Engineer: Which surface of the target does this nanobody cover?

Analyst: It is modelled on a thioredoxin from Bacteroidales, over the end of a helix, the loop that follows and a nearby strand. All structures and changes in binding here come from computation, not measurement.

Engineer: The target sequence is MPVIHLSEKEFSEKVVNIETISSQWKYKGDKPALIDFFATWCGPCKALSPILEELAEEYKDRIYIYKIDVDKEEKLSEIFGIRTVPTLLFSPLKGDPYMTSGVIPKHELKKKIEEILLK

The starting nanobody is QVQLQESGGGLVQPGGSLRLSCAASGFPISFSLMSWVRQAPGKGLEVVSDIYAAGDETYYADSVRGRFTISRDNAKNTLYLQMNSLKPEDTAVYYCAKTRGPKDPLDFAYRGPGTQVTVSS

Backbone model:
């Protein structure tokens, strides 16, 4: 399963409806999601990309991995207050999302996937 | 409509404490990275602290680490900055902010009008 780039519309369809977002995170997907906010000018983002491709294959059928280009999807960047890239958003099937910024080693990223998305 | 309103500033002696509040409306702070930013007289903006969505992850500038604590109350949609052991160099207008995006980390999509903190003996 490849890493899928999301537009604002696709984000609203697959993750949460940004037009009705409130104090409650109502995730719409049938599997947990890992979402990478990235920019093409961002060196650390380029380093993270192949790691996400490896994880997408390793966790296929168990999670979704999405990417969002912060330059193309400025409204999403504004809604979530993305100040630095990369920023990762973990959306479990139930409950609130978890966000963290910066590049983390693959083994730490797998640990967060297991603990936050797969429990 | 997004609005941010800071409060809790004032005049305090060195070593004192203040708690700043930021009431947010028009969006849930629980899903956003929120920041406290300050501007000292004659200086540019400095990010003091960040708090990330729905987690415990926080950032502090080296100049305030260990003295300031950022927190939020999602039910009240309110962001806080507890400021302890205040120093004269902490004198600034403090703003609660939501960034526009990562191209310019000081280009805030929304910022309140600010609250003045003055630390003076």
């Amino acid at each position: 399963m490849p890493v899928i780039h999301l537009s604002e519309k696709e984000f609203s369809e697959k993750v949460v409806n940004i037009e009705t977002i409130s104090s409650q995170w109502k995730y719409k997907g049938d599997k947990p999601a890992l979402i990478d906010f990235f920019a093409t000018w961002c060196g650390p983002c380029k380093a993270l990309s192949p790691i996400l491709e490896e994880l997408a294959e390793e966790y296929k059928d168990r999670i979704y991995i999405y990417k969002i280009d912060v330059d193309k999807e400025e409204k999403l960047s504004e809604i979530f207050g993305i100040r630095t890239v990369p920023t990762l958003l973990f959306s479990p099937l139930k409950g609130d999302p978890y966000m963290t910024s910066g590049v983390i080693p693959k083994h730490e990223l797998k640990k967060k996937i297991e603990e936050i998305l797969l429990k | 409509q997004v609005q941010l309103q800071e409060s809790g500033g004032g005049l305090v002696q060195p070593g004192g404490s203040l708690r700043l509040s930021c009431a947010a409306s028009g969006f849930p702070i629980s899903f956003s990275l929120m920041s406290w930013v300050r501007q000292a007289p004659g200086k540019g903006l400095e990010v003091v602290s960040d708090i990330y969505a729905a987690g415990d992850e926080t950032y502090y500038a080296d100049s305030v680490r260990g003295r300031f604590t950022i927190s939020r109350d999602n039910a009240k949609n309110t962001l806080y900055l507890q400021m302890n052991s205040l120093k004269p160099e902490d004198t600034a207008v403090y703003y609660c902010a939501k960034t526009r995006g990562p191209k310019d980390p000081l280009d805030f999509a929304y910022r309140g009008p600010g609250t003045q903190v003055t630390v003076s003996s």

Numbering runs sequentially along each chain, not by an antibody scheme. Each variant carries swaps in the parent, meaning the best binder so far. What does D50I/Y110E do?

Analyst: These sit in CDR2 and CDR3, with unknown contacts because the starting design has no reliable placement on the target. The variant ranks lower. It cannot be placed either, so the cause is unclear.

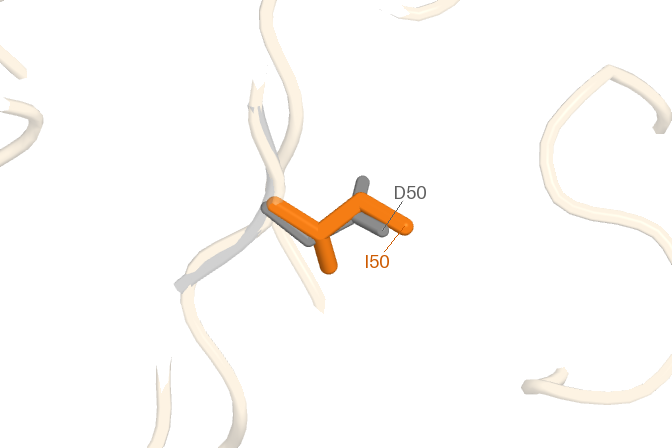
D50I with the old binder overlaid on the new pose, old side chain gray and new orange; target residues, blue in close-ups, are too distant to appear. Only one of the repeated predictions is pictured each time, with dashes for its possible hydrogen bonds; only those that persist from model to model count as bonds in the text.

Engineer: And L33P, in CDR1?

Analyst: The leucine's partners are likewise unknown. The predicted effect is negative. No dependable pose emerges, though proline may distort the loop's backbone.

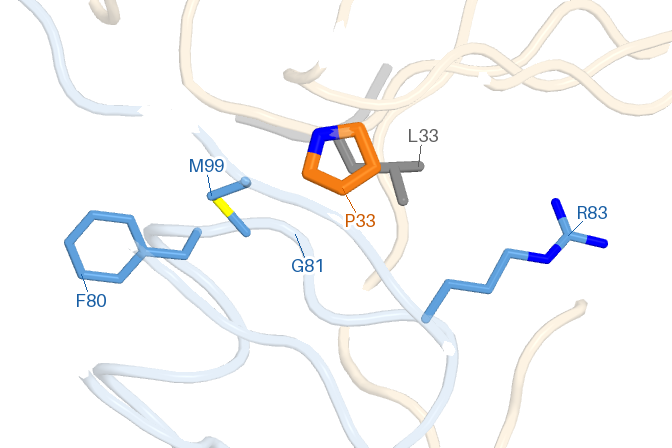
L33P beside target F80, G81, R83 and M99.

Engineer: What about D50F/K98S?

Analyst: This removes a charge each from CDR2 and CDR3, neither with a known partner. It scores below the parent, and its placement is too uncertain to say why.

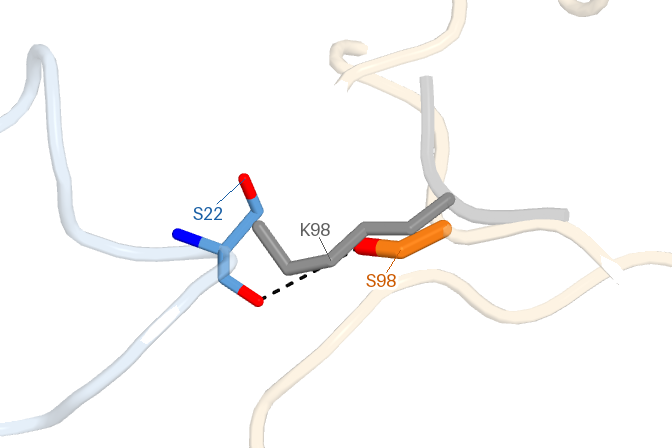
K98S near target S22, with the old binder overlaid on the new pose.

Engineer: How does Y52I/A54G fare?

Analyst: Both swaps shrink CDR2 residues of unknown contacts. The variant ranks higher and becomes the parent. It has a credible pose, with binder I52 against target M99 and T100, and binder G54 grazing target P97 and Y98. Smaller residues may let CDR2 settle onto the strand, though neither swap can be credited alone.

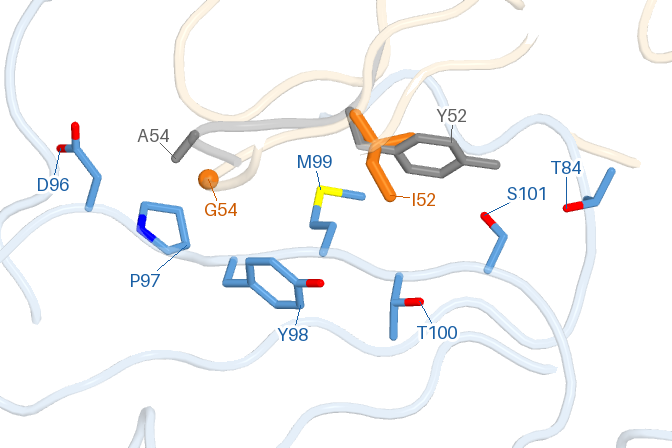
Y52I/A54G along target P97, Y98, M99 and T100.

Engineer: What happens with F27G/K103L?

Analyst: In CDR1, F27 brushes target S22, while K103 in CDR3 forms a salt bridge with target D71. Predicted affinity falls sharply, and the pose becomes uncertain. The lost charge pair or a floppier CDR1 could be responsible.

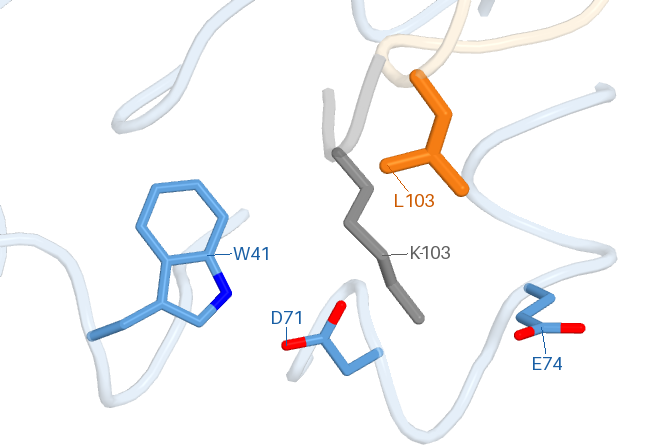
K103L near target W41, D71 and E74.

Engineer: And F31V/R100L?

Analyst: F31 in CDR1 nestles among target I21, W25, F80 and P97, and R100 in CDR3 skims target E74, S77 and E78. The variant ranks far lower, with no trustworthy placement. Valine may underfill the hydrophobic patch, and leucine offers no charge to the acidic helix.

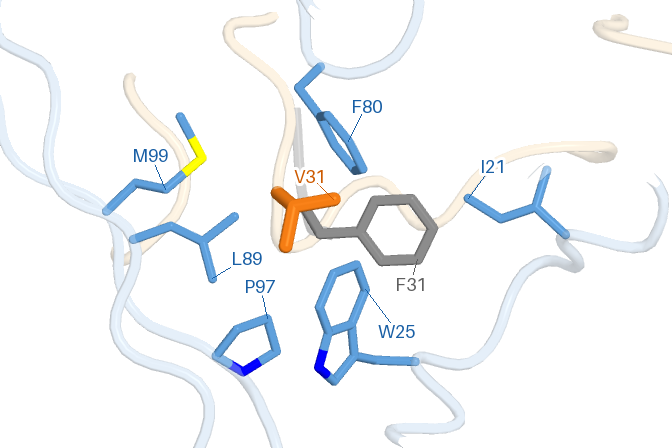
F31V among target I21, W25, F80 and P97.

Engineer: What does D50E/K98N do?

Analyst: Binder D50 pairs with target R83. Binder K98 rests on target I79 and hydrogen-bonds to the backbone there and at E78. This is expected to be a weaker binder, and its pose is unresolved. Both contacts may depend on side-chain reach, which these swaps alter.

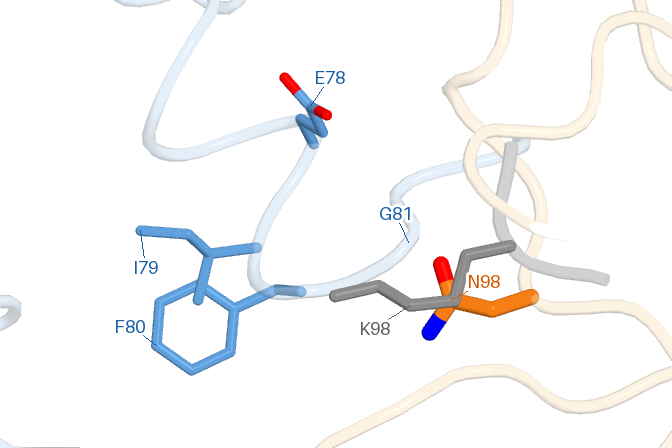
K98N beside target E78, I79, F80 and G81.

Engineer: How about L33Q/K98D?

Analyst: Binder L33 lies on target G81 and shares a backbone hydrogen bond with target F80, while binder K98 holds the helix end. The variant scores far below the parent and cannot be placed reliably. Aspartate probably suits the helix's exposed carbonyl oxygens poorly, though the glutamine may also cost something.

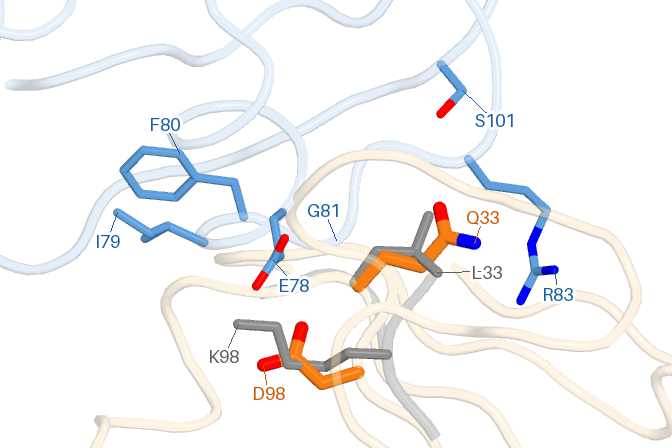
L33Q/K98D overlaid on the parent's pose, near target E78, I79, F80 and G81.

Engineer: And K98Q/Y110G?

Analyst: Alongside K98 at the helix, binder Y110 leans on target E78 and hydrogen-bonds to it. Predicted affinity is about level, so the parent stays. Binder Q98 keeps both bonds to the target backbone, suggesting that a long donor can serve without a charge. G110 makes no lasting contact, perhaps offset by binder F27 reaching target I21 and I79, and binder P102 reaching target W41.

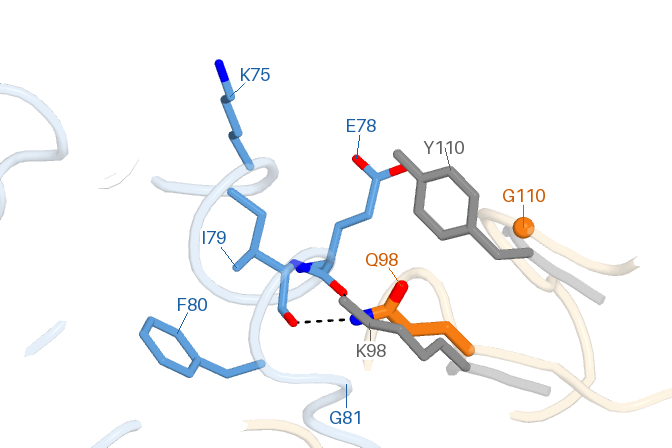
K98Q/Y110G near target K75, E78 and I79.

Engineer: What about S32N/T99M?

Analyst: S32 in CDR1 hydrogen-bonds to the backbone of target I79, and T99 in CDR3 sits against target G81 and R83. The predicted effect is strongly negative, leaving no clear pose. Either larger side chain could crowd this close approach.

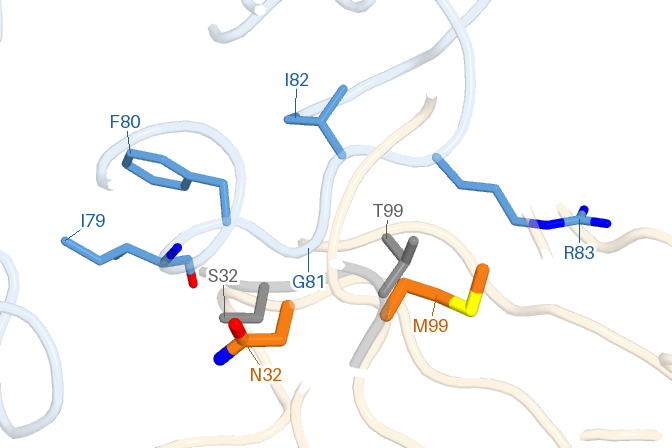
S32N/T99M beside target I79, G81 and R83.

Engineer: How does F31W/F108D compare?

Analyst: Binder F31 occupies the hydrophobic patch, and F108 in CDR3 touches target R83. The variant ranks about the same and is not carried forward. Binder W31 meets target V16, W25, I79 and F80, while D108 finds no steady partner. The patch seems to accept another aromatic ring, although opposing effects could be cancelling.

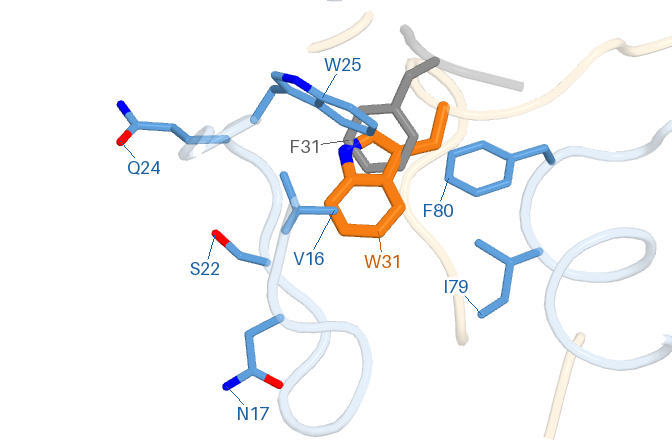
F31W among target V16, W25, I79 and F80.

Engineer: And L33Y/G54N?

Analyst: Binder L33 contacts target F80 and G81, and binder G54 only just reaches target P97 and Y98. Predicted affinity rises, making this the parent. Y33 keeps the backbone bond, spreads over target G81, I82, R83 and T87, and hydrogen-bonds to target T84 and T87. N54 lies against target Y98 and bonds to the backbone of target P97. Both plausibly help by combining added surface with polar bonds.

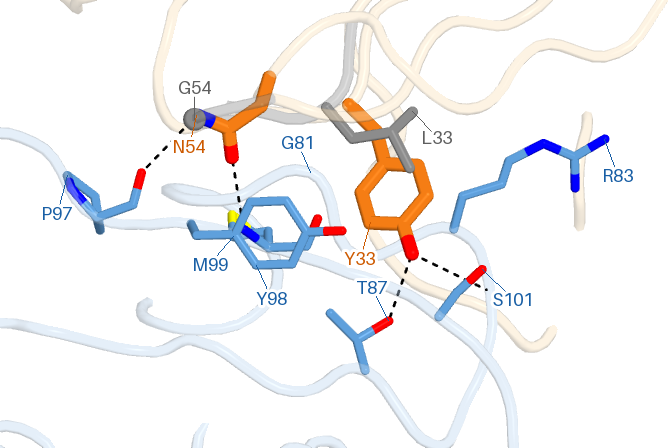
L33Y/G54N with target G81, R83, T87, P97 and Y98.

Engineer: What happens with S32R/D50S?

Analyst: Binder S32 now touches target F80 and bonds to its backbone, while binder D50 holds its salt bridge to target R83. This is expected to be a much weaker binder, and its placement is doubtful. Arginine may not fit the serine's space, and the target's R83 loses a countercharge.

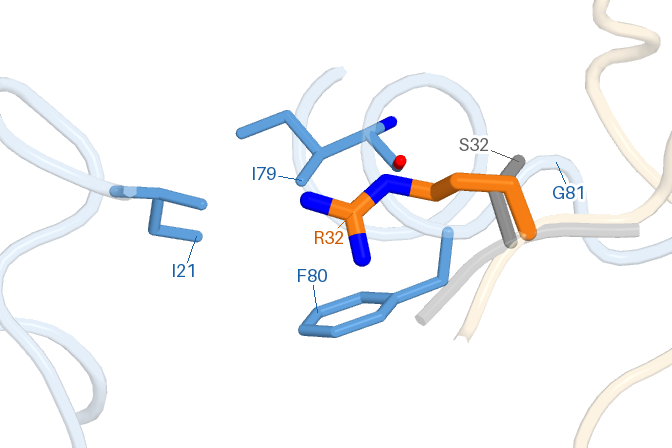
S32R overlaid on the parent's pose, near target I21, I79, F80 and G81.

Engineer: And K103T/P105D, in CDR3?

Analyst: Binder K103 now only grazes target W41 and D71, and binder P105 rests on target R83. The variant ranks far lower and lacks a dependable pose. Losing proline may loosen the loop, but the two swaps cannot be separated.

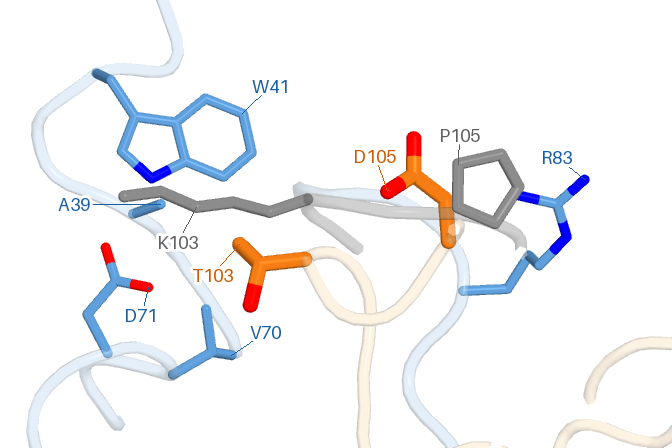
K103T/P105D overlaid on the parent's pose, near target W41, D71 and R83.

Engineer: What does T99P do?

Analyst: The threonine lies against target G81 and R83. The variant scores far above the parent and replaces it. Proline touches the same two residues, but hydrogen bonds appear from binder S35 to target R83 and from binder D56 to target Y98, while binder S32 and Y33 each lose one. The local contacts don't explain the gain; proline may hold CDR3 in a shape that fits.

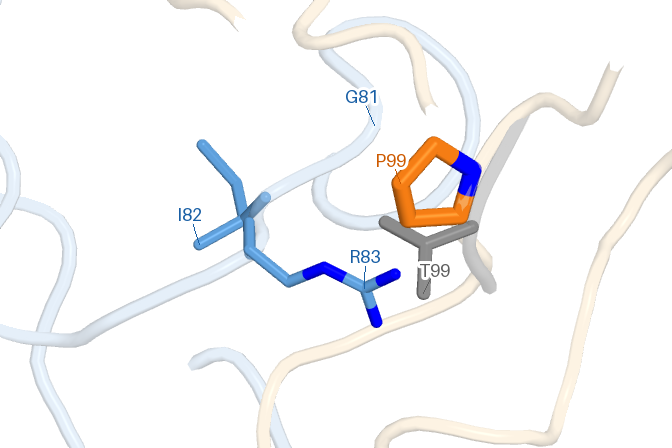
T99P beside target G81, I82 and R83.

Engineer: How about Y33L?

Analyst: The tyrosine covers target G81 through T84, plus T87 and M99, and hydrogen-bonds to T87. Predicted affinity falls, so Y33 stays. Leucine retains the backbone bond with target F80 but otherwise rests only on R83. This isolates a benefit from tyrosine, probably its broad ring and hydroxyl.

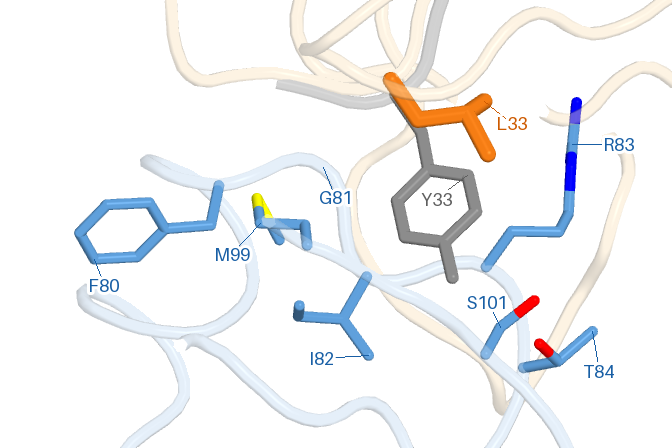
Y33L near target F80, G81, R83, T84 and M99.

Engineer: And I52M?

Analyst: Binder I52 sits on target M99 and T100. The predicted effect is strongly negative. Methionine keeps both contacts and adds target S101, but binder Y33 loses packing against target T84 and T87, and binder P28 leaves target S23. The longer side chain may nudge the binder out of its seat.

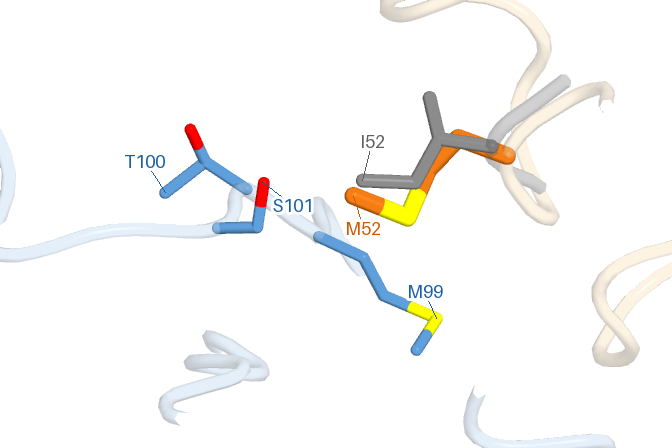
I52M against target M99, T100 and S101.

Engineer: Which design ranks highest overall?

Analyst: The one carrying L33Y/Y52I/A54N/T99P relative to the start, which it far outranks. Its sequence is QVQLQESGGGLVQPGGSLRLSCAASGFPISFSYMSWVRQAPGKGLEVVSDIIANGDETYYADSVRGRFTISRDNAKNTLYLQMNSLKPEDTAVYYCAKPRGPKDPLDFAYRGPGTQVTVSS

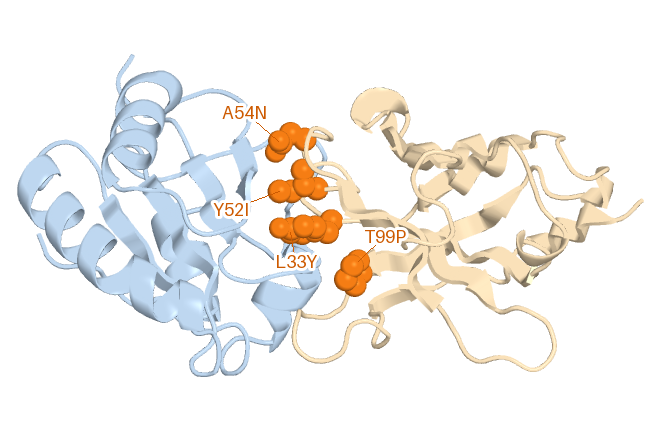
The final complex, with the target pale blue, the binder pale orange and side chains that differ from the start as orange spheres.

Engineer: What does this target want from a binder?

Analyst: Around the target's G81 to T84 loop, the predictions favor binder tyrosine at 33 and proline at 99, each supported by a single swap. Target R83 is held by binder D50, S35 and P105. Along the target strand, they favor compact, branched isoleucine at binder position 52, with binder N54, D56 and E57 supplying hydrogen bonds.

Paired swaps suggest, less firmly, that the binder needs an aromatic at 31 for the patch around target W25 and F80, a small residue at 32, and a long hydrogen-bond donor at 98 for the helix end. In the final model, binder R100 also pairs with target E78, and binder P102 lies against target W41.

The predictions disfavor methionine at 52 and proline or leucine at 33. They also count against combinations that replace D50, put short polar residues at 98, add bulk at 32 and 99, or strip out F27 with K103, F31 with R100, or K103 with P105.